# Ribonuclease VapC and a Helical Minibinder: A Case Study in Substitution

The target was ribonuclease VapC, a bacterial protein.

Target sequence: MPKTLLDTDILSEYLKGHDRNVIRRAADYARRHGVFTFTSVTVHEIAYGLELKDAPAQLQKALLWLNQNEEITPTAADYLQAATIKATARKQGSIVELPDCLIAAVAIRLGLPLATGNTEDFQAIQRTAVALHIENWRNP

Starting binder sequence: DEDERRETGLAQFFNQAQELLRDYREGLLDDESFEAVVEVVDEIYDEIFSGDLPVSEELARRFRALRAAVREEAARRRRRRRR

Predicted structure:
């Protein structure tokens, strides 16, 4: 299994432990690659969710855990590619939001497959950029 | 560098599996999810002790203890249901 960029949905599900396929896939990944790889967009989304819950102890624990892994900061070039993706998707009749477009741009730049359970939005993104490879870790 | 990443990532999985065991004991995790944890812990244990997955001696001892704990909890649930 290759080095893979994890989106927020998969990482959050792994931490909850409610999906046996995600547990299996994440464990197999850790045995081969060790730490997880995700973008600063995912760190933002996890932190936002915990701030919204007023869960400061959980937030501190999550940030310490996330810091042990590989965080990829989107570049200015990633933002520009995300703008192209978003505009092209809109012209094709799909609304995709900046966070997913940024995550896709990072995955394309690094040549990494993207692990996600949200296949519909990323399939819309695929139709704008042919280089994006998606894996659904919620599938067996 | 790669050994350090492996050690860190497997230590993180160990900690997550301990939390899931706690959740299972508290009734917050279903049997199917806990079974997946048991299966993965068994596989990691087998790889560590066959030598196919190099980790520190300390982490190896932790996985041995974790394997025993998850197996014991599964057996305890079956015994309680029978009584």

All structures and binding effects described here were calculated, and none was measured.

## Gln16Met + Glu43Gln

Engagement of the target by the Gln16Met + Glu43Gln mutant was predicted to wane relative to the parent sequence, here the starting design, which was therefore kept. In the binder's first helix, the Gln16 side chain had hydrogen-bonded to the backbone of target Tyr14 and Leu15; Met16 only packed against Tyr14. In the second helix, Glu43 had formed salt bridges with target Arg24 and Arg31, whereas Gln43 made only slight contact with Arg31. Both substitutions probably cost polar or charged pairings, but their shares could not be separated.

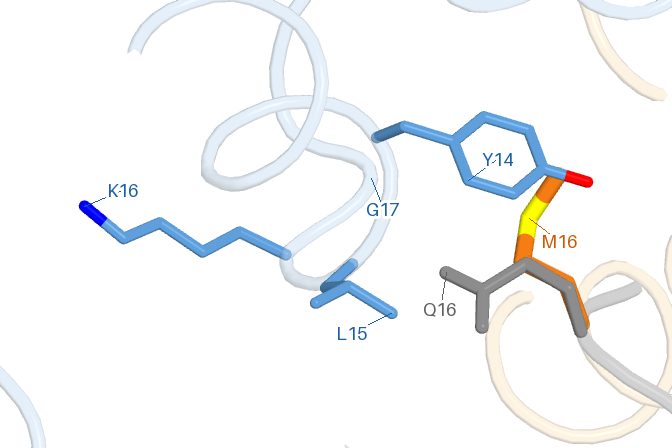
Close-up of Gln16Met near target residues Tyr14, Leu15, Lys16 and Gly17, with the old side chain in gray, the new one in orange and the target's residues in blue. These views use one predicted model apiece and draw its polar contacts as dashes; the text goes by what most predictions agree on, which may be fewer bonds.

## Phe13Tyr + Glu32Asp

The interaction made by the Phe13Tyr + Glu32Asp mutant was predicted to lose a great deal of strength against the parent sequence, which stayed in place. Tyr13, in the first helix, still packed against target Tyr14 and Ala27, as Phe13 had. In the second helix, Glu32 had packed on target Arg20, while Asp32 met it through a backbone hydrogen bond. The listed contacts do not explain so large a drop. One possibility is that the added hydroxyl of Tyr13 was poorly suited to a largely nonpolar contact.

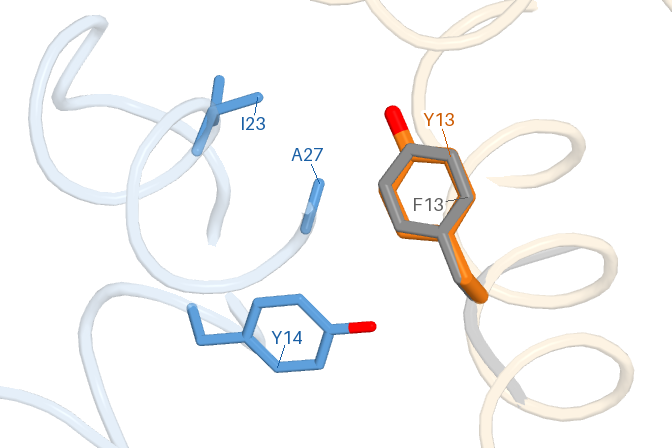
Close-up of Phe13Tyr near target residues Tyr14, Ile23 and Ala27.

## Glu19Asp + Glu35Asp

Binding of the Glu19Asp + Glu35Asp mutant to the target was predicted to be about as strong as that of the parent sequence, which was retained. Glu19 in the first helix had formed a salt bridge with target Lys61, and the shorter Asp19 formed it too. Position 35, in the second helix, had no steady target contact with either residue. Preserved negative charge at both positions is a likely reason for the small effect.

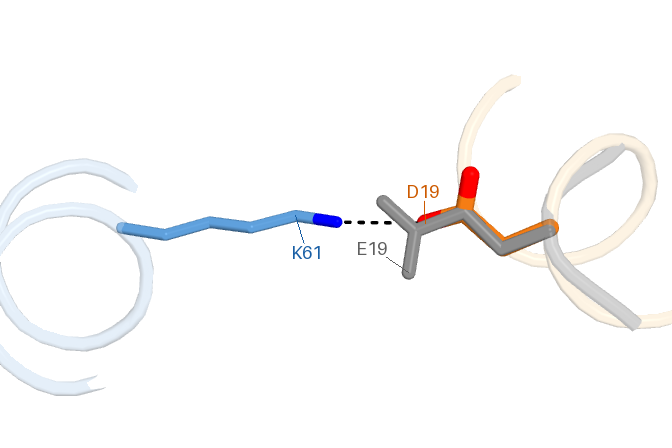
Close-up of Glu19Asp near target residue Lys61.

## Arg5Val + Leu20Trp + Leu29Val

Introduced into the parent sequence, Arg5Val + Leu20Trp + Leu29Val was predicted to produce a gain in binding to the target, and this mutant became the new parent sequence. In the first helix, Arg5 had only grazed target His33, Gly34 and Val35; Val5 packed on His33. Leu20 had packed on target Gly17 alone. Trp20 packed on Tyr14, Gly17 and Ile23, and its side chain hydrogen-bonded to the backbone of Tyr14 and Leu15. In the loop between the helices, residue 29 made slight contact before and after.

The binder's Thr8, Phe13 and Gln16 each lost a contact, so the gain was not free of cost. The broad aromatic surface and polar ring nitrogen of Trp20 offer a plausible explanation, though the three substitutions were not tested separately here.

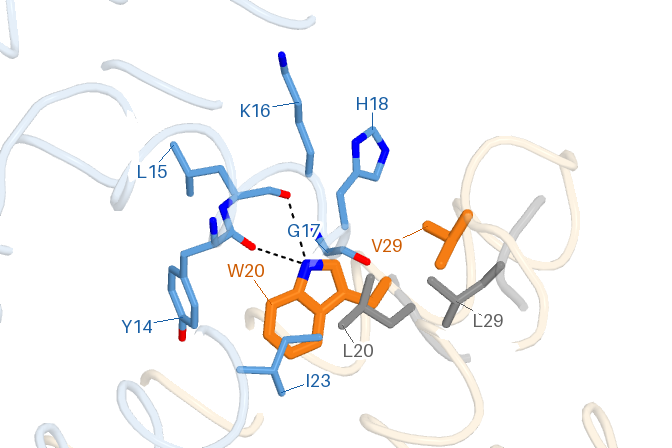
Close-up of Leu20Trp and Leu29Val near target residues Tyr14, Leu15, Lys16, Gly17, His18 and Ile23.

## Arg6Phe + Glu32Asp + Glu39Ser

Engagement of the target by the Arg6Phe + Glu32Asp + Glu39Ser mutant was predicted to weaken, and the parent sequence was unchanged. Phe6, in the first helix, packed on target Arg31, which Arg6 had only grazed. In the second helix, Asp32 lost a slight contact with target Arg20. Glu39 had bridged Arg20 and Arg24; Ser39 kept only a hydrogen bond to Arg20. Binder residues Glu43 and Glu47 gained salt bridges with Arg20 and Arg24 respectively, but apparently without full compensation. Loss of the negative charge at position 39 may have contributed.

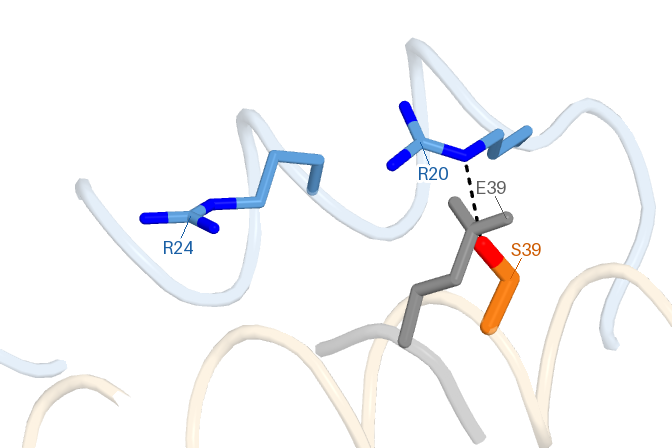
Close-up of Glu39Ser near target residues Arg20 and Arg24.

## Gln12Tyr + Glu47Ile

The interaction made by the Gln12Tyr + Glu47Ile mutant was predicted to be far weaker than that of the parent sequence, which was kept. In the first helix, Gln12 had packed on target Phe36 and hydrogen-bonded to Trp65 and Asn69. Tyr12 packed only on Gln68. In the second helix, Glu47 had formed a salt bridge with target Arg31, and Ile47 made no steady contact. An uncharged side chain could not replace that ionic pairing, but the part played by each substitution remained unknown.

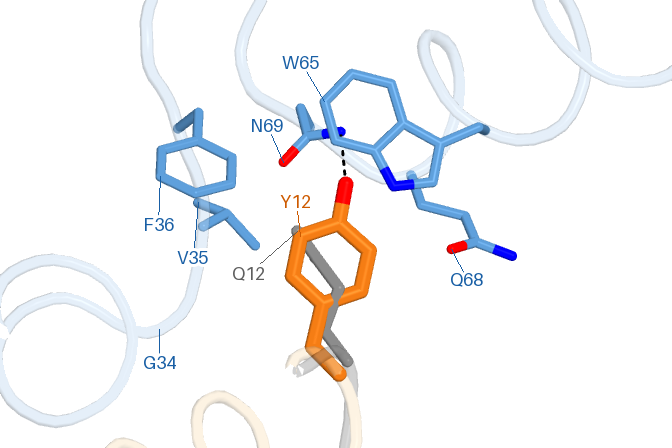
Close-up of Gln12Tyr near target residues Gly34, Val35, Phe36, Trp65, Gln68 and Asn69.

## Gly9Phe + Glu32Tyr + Glu39Tyr

The Gly9Phe + Glu32Tyr + Glu39Tyr mutant was predicted to bind the target much less strongly than the parent sequence, which was not replaced. In the first helix, Gly9 had only skimmed target Ala30 and Gly34, whereas Phe9 packed on both and on Arg31. In the second, Tyr32 packed on and hydrogen-bonded to Arg20, while Tyr39 packed on Arg24 but lost the salt bridges Glu39 had made with Arg20 and Arg24.

Nearby, the binder's Val5, Leu10 and Phe13 lost their packing on His33, Arg31 and Ala27. The bulk introduced at position 9 may have disturbed these neighbors, so new contacts did not amount to a better fit.

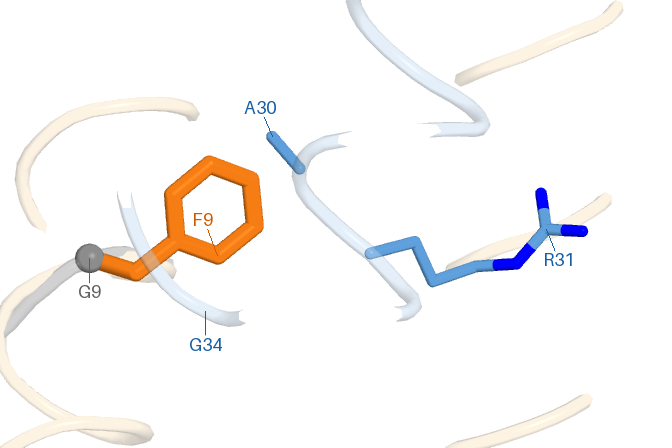
Close-up of Gly9Phe near target residues Ala30, Arg31 and Gly34, with the old binder laid onto the new pose.

## Leu10Pro + Glu47Asp

Introduced into the parent sequence, Leu10Pro + Glu47Asp was predicted to produce a loss in binding to the target, so the parent stood. Leu10, in the first helix, had packed on target Arg31; Pro10 made no steady contact. Asp47, in the second helix, kept the salt bridge of Glu47 with Arg31. Proline is generally unfavorable within a helix, which makes Leu10Pro the more likely source of the loss, although the pair was not separated.

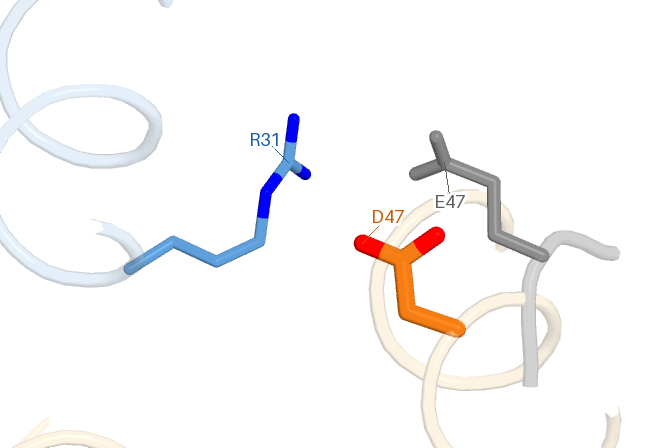
Close-up of Glu47Asp near target residue Arg31.

## Gln12Ala + Val29Ile

Engagement of the target by the Gln12Ala + Val29Ile mutant was predicted to persist at about the same level, and the parent sequence was kept. Ala12 lost the packing of Gln12 on target Phe36 and its hydrogen bonds to Trp65 and Asn69. In the loop, Ile29 still lay lightly against Lys16 and Gly17, and also touched His18. The backbone of the binder's Leu28 gained a hydrogen bond to His18, while Ser33 lost one to the backbone of Gly17. A small benefit in the loop may have offset the loss at position 12, but this was not isolated.

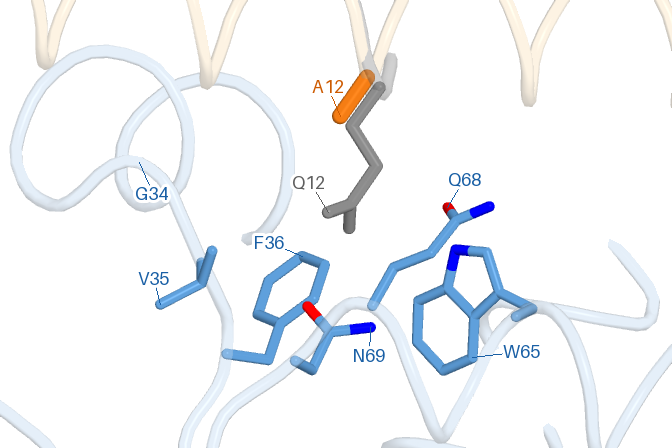
Close-up of Gln12Ala near target residues Gly34, Val35, Phe36, Trp65, Gln68 and Asn69.

## Val5Arg + Trp20Leu

The interaction made by the Val5Arg + Trp20Leu mutant was predicted to lose strength against the parent sequence, which remained. Arg5 only skimmed target His33, Gly34 and Val35, where Val5 had packed on His33. Leu20 packed on Gly17 alone, giving up Trp20's contacts with Tyr14 and Ile23 and its hydrogen bonds to the backbone of Tyr14 and Leu15. The smaller, nonpolar leucine could not reproduce the mixed contacts of tryptophan, a likely contributor to the loss.

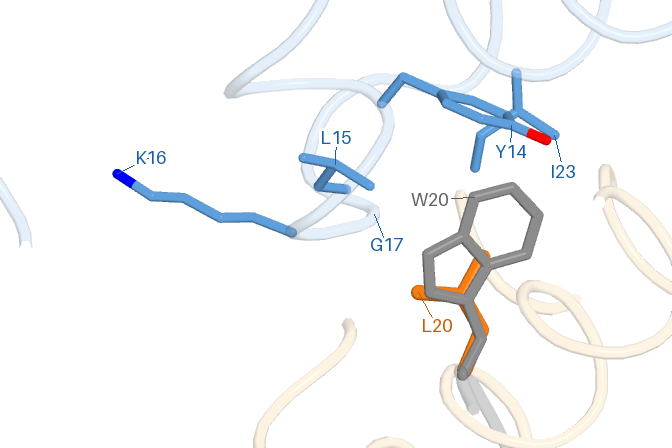
Close-up of Trp20Leu near target residues Tyr14, Leu15, Lys16, Gly17 and Ile23.

## Arg6Trp + Gln12Tyr

The Arg6Trp + Gln12Tyr mutant was predicted to bind the target far less strongly than the parent sequence, which was retained. Trp6 packed on target Arg31 and Arg32, where Arg6 had made slight contact with Arg31. Tyr12 packed on Phe36 and Trp65 and kept the hydrogen bond to Asn69, but not the one to Trp65. The binder's Glu43 and Glu47 gained salt bridges with Arg20 and Arg24, while Ser33 lost hydrogen bonds to the backbone of Gly17 and His18. These modest exchanges do not account for the size of the loss.

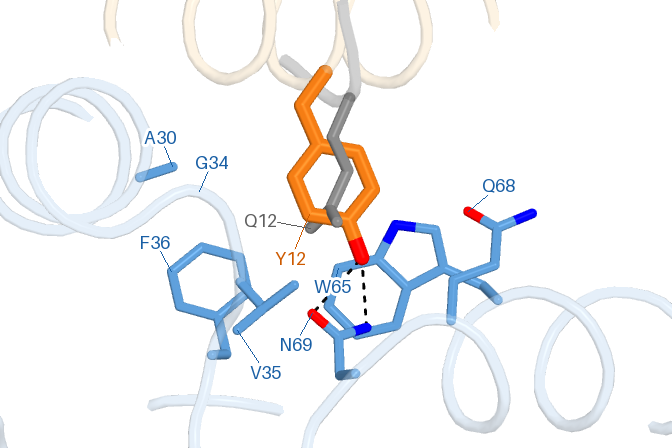
Close-up of Gln12Tyr near target residues Ala30, Gly34, Val35, Phe36, Trp65, Gln68 and Asn69.

## Gln12Lys + Ala36Lys

Introduced into the parent sequence, Gln12Lys + Ala36Lys was predicted to produce little net change in binding to the target, and the parent was kept. The Lys12 side chain hydrogen-bonded to the backbone of target Gly34 and Gln68, replacing Gln12's contacts with Phe36, Trp65 and Asn69. In the second helix, Lys36 packed on Arg20, as Ala36 had. Elsewhere, Glu43 and Glu47 gained salt bridges, while Trp20 and Ser33 lost hydrogen bonds. Replacement polar contacts may have balanced those given up.

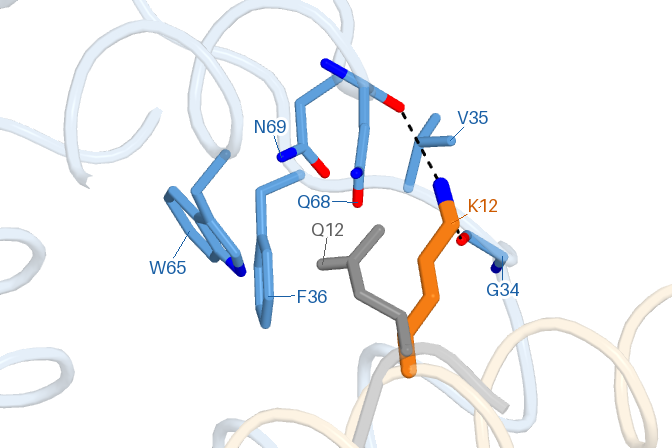
Close-up of Gln12Lys near target residues Gly34, Val35, Phe36, Trp65, Gln68 and Asn69.

## Phe13Arg + Glu43Val

Engagement of the target by the Phe13Arg + Glu43Val mutant was predicted to fall sharply, and the parent sequence stayed. Phe13 had packed on target Ala27, and Glu43 had formed a salt bridge with Arg24. The model settled on no reliable placement for the mutant, so its new contacts could not be read. The chemistry suggests a double mismatch: charge replaced an aromatic side chain beside alanine, and a nonpolar one replaced the acid facing arginine.

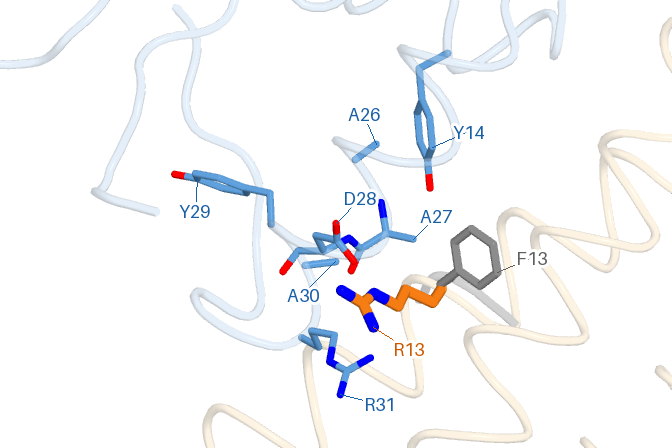
Close-up of Phe13Arg near target residues Tyr14, Ala26, Ala27, Asp28, Tyr29, Ala30 and Arg31, with the mutant laid onto the earlier design's pose.

## Val5Glu + Trp20Met

The interaction made by the Val5Glu + Trp20Met mutant was predicted to be much weaker than that of the parent sequence, which was unchanged. Glu5 made only slight contact with target His33 and Gly34, losing Val5's packing on His33. Met20 packed on Gly17 but, like leucine there, lacked tryptophan's contacts with Tyr14, Leu15 and Ile23. The binder's Gln12 also lost its hydrogen bond to Asn69. Methionine has no side-chain group to replace tryptophan's hydrogen bonding, which may explain part of the loss.

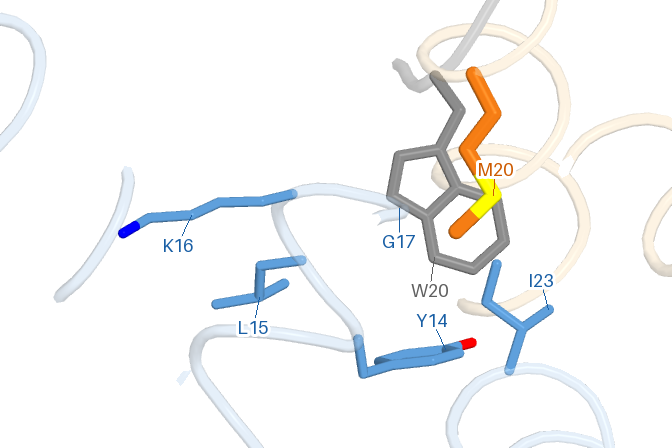
Close-up of Trp20Met near target residues Tyr14, Leu15, Lys16, Gly17 and Ile23.

## Val5Arg + Val29Ile

The Val5Arg + Val29Ile mutant was predicted to bind the target more strongly than the parent sequence, and it became the new parent. Val5 had packed on His33. Arg5 instead packed on Val35 and formed a salt bridge with Glu70, despite lying near the like-charged Lys3. Ile29 added a light touch on His18 to those on Lys16 and Gly17.

The binder's Gln12, Phe13 and Gln16 gained packing on Gln68, Tyr14 and Leu15, while Trp20, Ser33 and Glu39 each lost a polar or ionic contact. The new pairing of opposite charges at position 5 is a reasonable explanation, but Ile29 may also have helped.

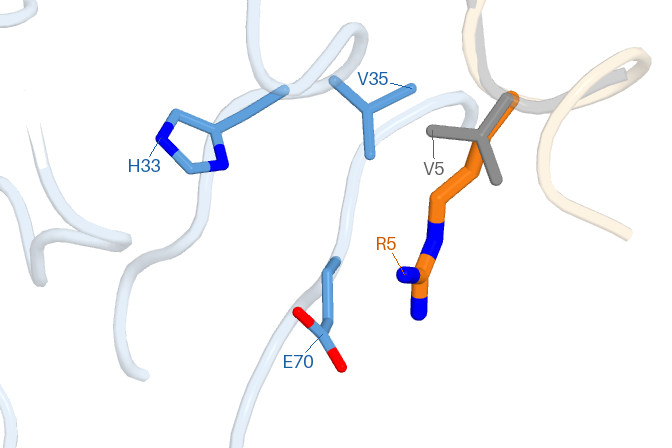
Close-up of Val5Arg near target residues His33, Val35 and Glu70, with the old binder laid onto the new pose.

## Gln12Ala + Ile44Val

Introduced into the parent sequence, Gln12Ala + Ile44Val was predicted to produce a large loss in binding to the target, and the parent was kept. Gln12 had packed on target Trp65 and Gln68 and hydrogen-bonded to Gln68 and Asn69; Ala12 only grazed Gly34. In the second helix, Val44 still packed on Arg31, as Ile44 had. Arg5 lost its salt bridge with Glu70, and Phe13 and Gln16 lost contacts with Tyr14 and the backbone of Leu15. Alanine's lack of a polar side chain probably mattered, though Ile44Val was not tested alone.

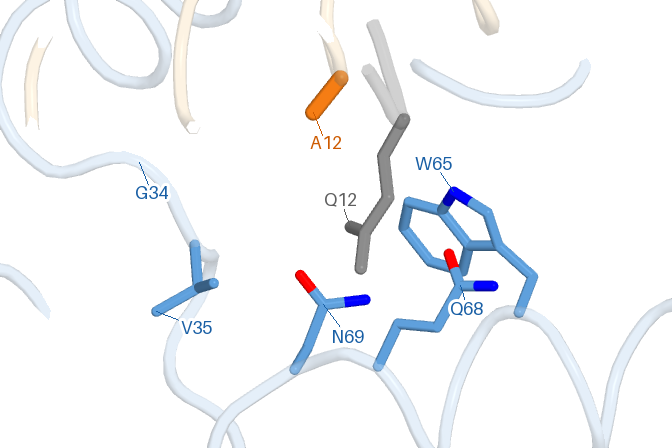
Close-up of Gln12Ala near target residues Gly34, Val35, Trp65, Gln68 and Asn69.

## The Final Design

The Val5Arg + Val29Ile mutant was the overall best by prediction. It differed from the starting design by Leu20Trp and Leu29Ile, since position 5 had returned to arginine.

Final binder sequence: DEDERRETGLAQFFNQAQEWLRDYREGLIDDESFEAVVEVVDEIYDEIFSGDLPVSEELARRFRALRAAVREEAARRRRRRRR

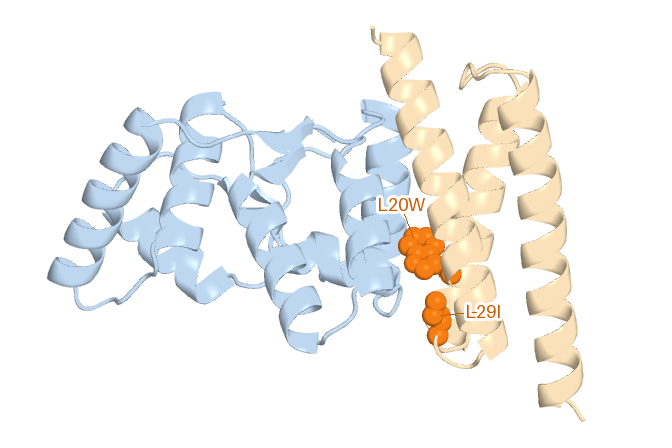
The whole final complex, with the target in pale blue, the binder in pale orange and the side chains that differ from the start as orange spheres.

## What This Target Wants from a Binder

The predictions favor tryptophan at binder position 20, where it can pack on target Tyr14, Gly17 and Ile23 and hydrogen-bond to nearby backbone. Leucine and methionine there accompanied losses, always alongside a change at position 5. Phenylalanine is favored at position 13, against Tyr14 and Ala27; tyrosine and arginine both appeared in much weaker mutants. Glutamine at position 16 suits the exposed backbone of Tyr14 and Leu15.

The second helix faces a basic patch formed by target Arg20, Arg24 and Arg31. Acidic side chains at positions 39, 43 and 47 suit it, and the mutants that neutralized any of them were predicted to be weaker, though other substitutions were always present. At position 19, aspartate appears to serve as well as glutamate opposite Lys61.

Position 5 depends on its surroundings: arginine accompanied a gain when it paired with Glu70 and Trp20 was present, but not when it made only slight contacts beside Leu20. At position 12, glutamine is the safest choice. Alanine was tolerated in one setting and accompanied a large loss in another, lysine was roughly neutral, and tyrosine accompanied large losses twice. In the loop, isoleucine at position 29 is compatible with strong predicted binding, but its own effect is unresolved.

The predictions advise against proline at position 10 and bulky aromatic residues at positions 6 and 9, with the caution that none was tested alone. More contact was not reliably better: several mutants gained packing yet were predicted to bind less well.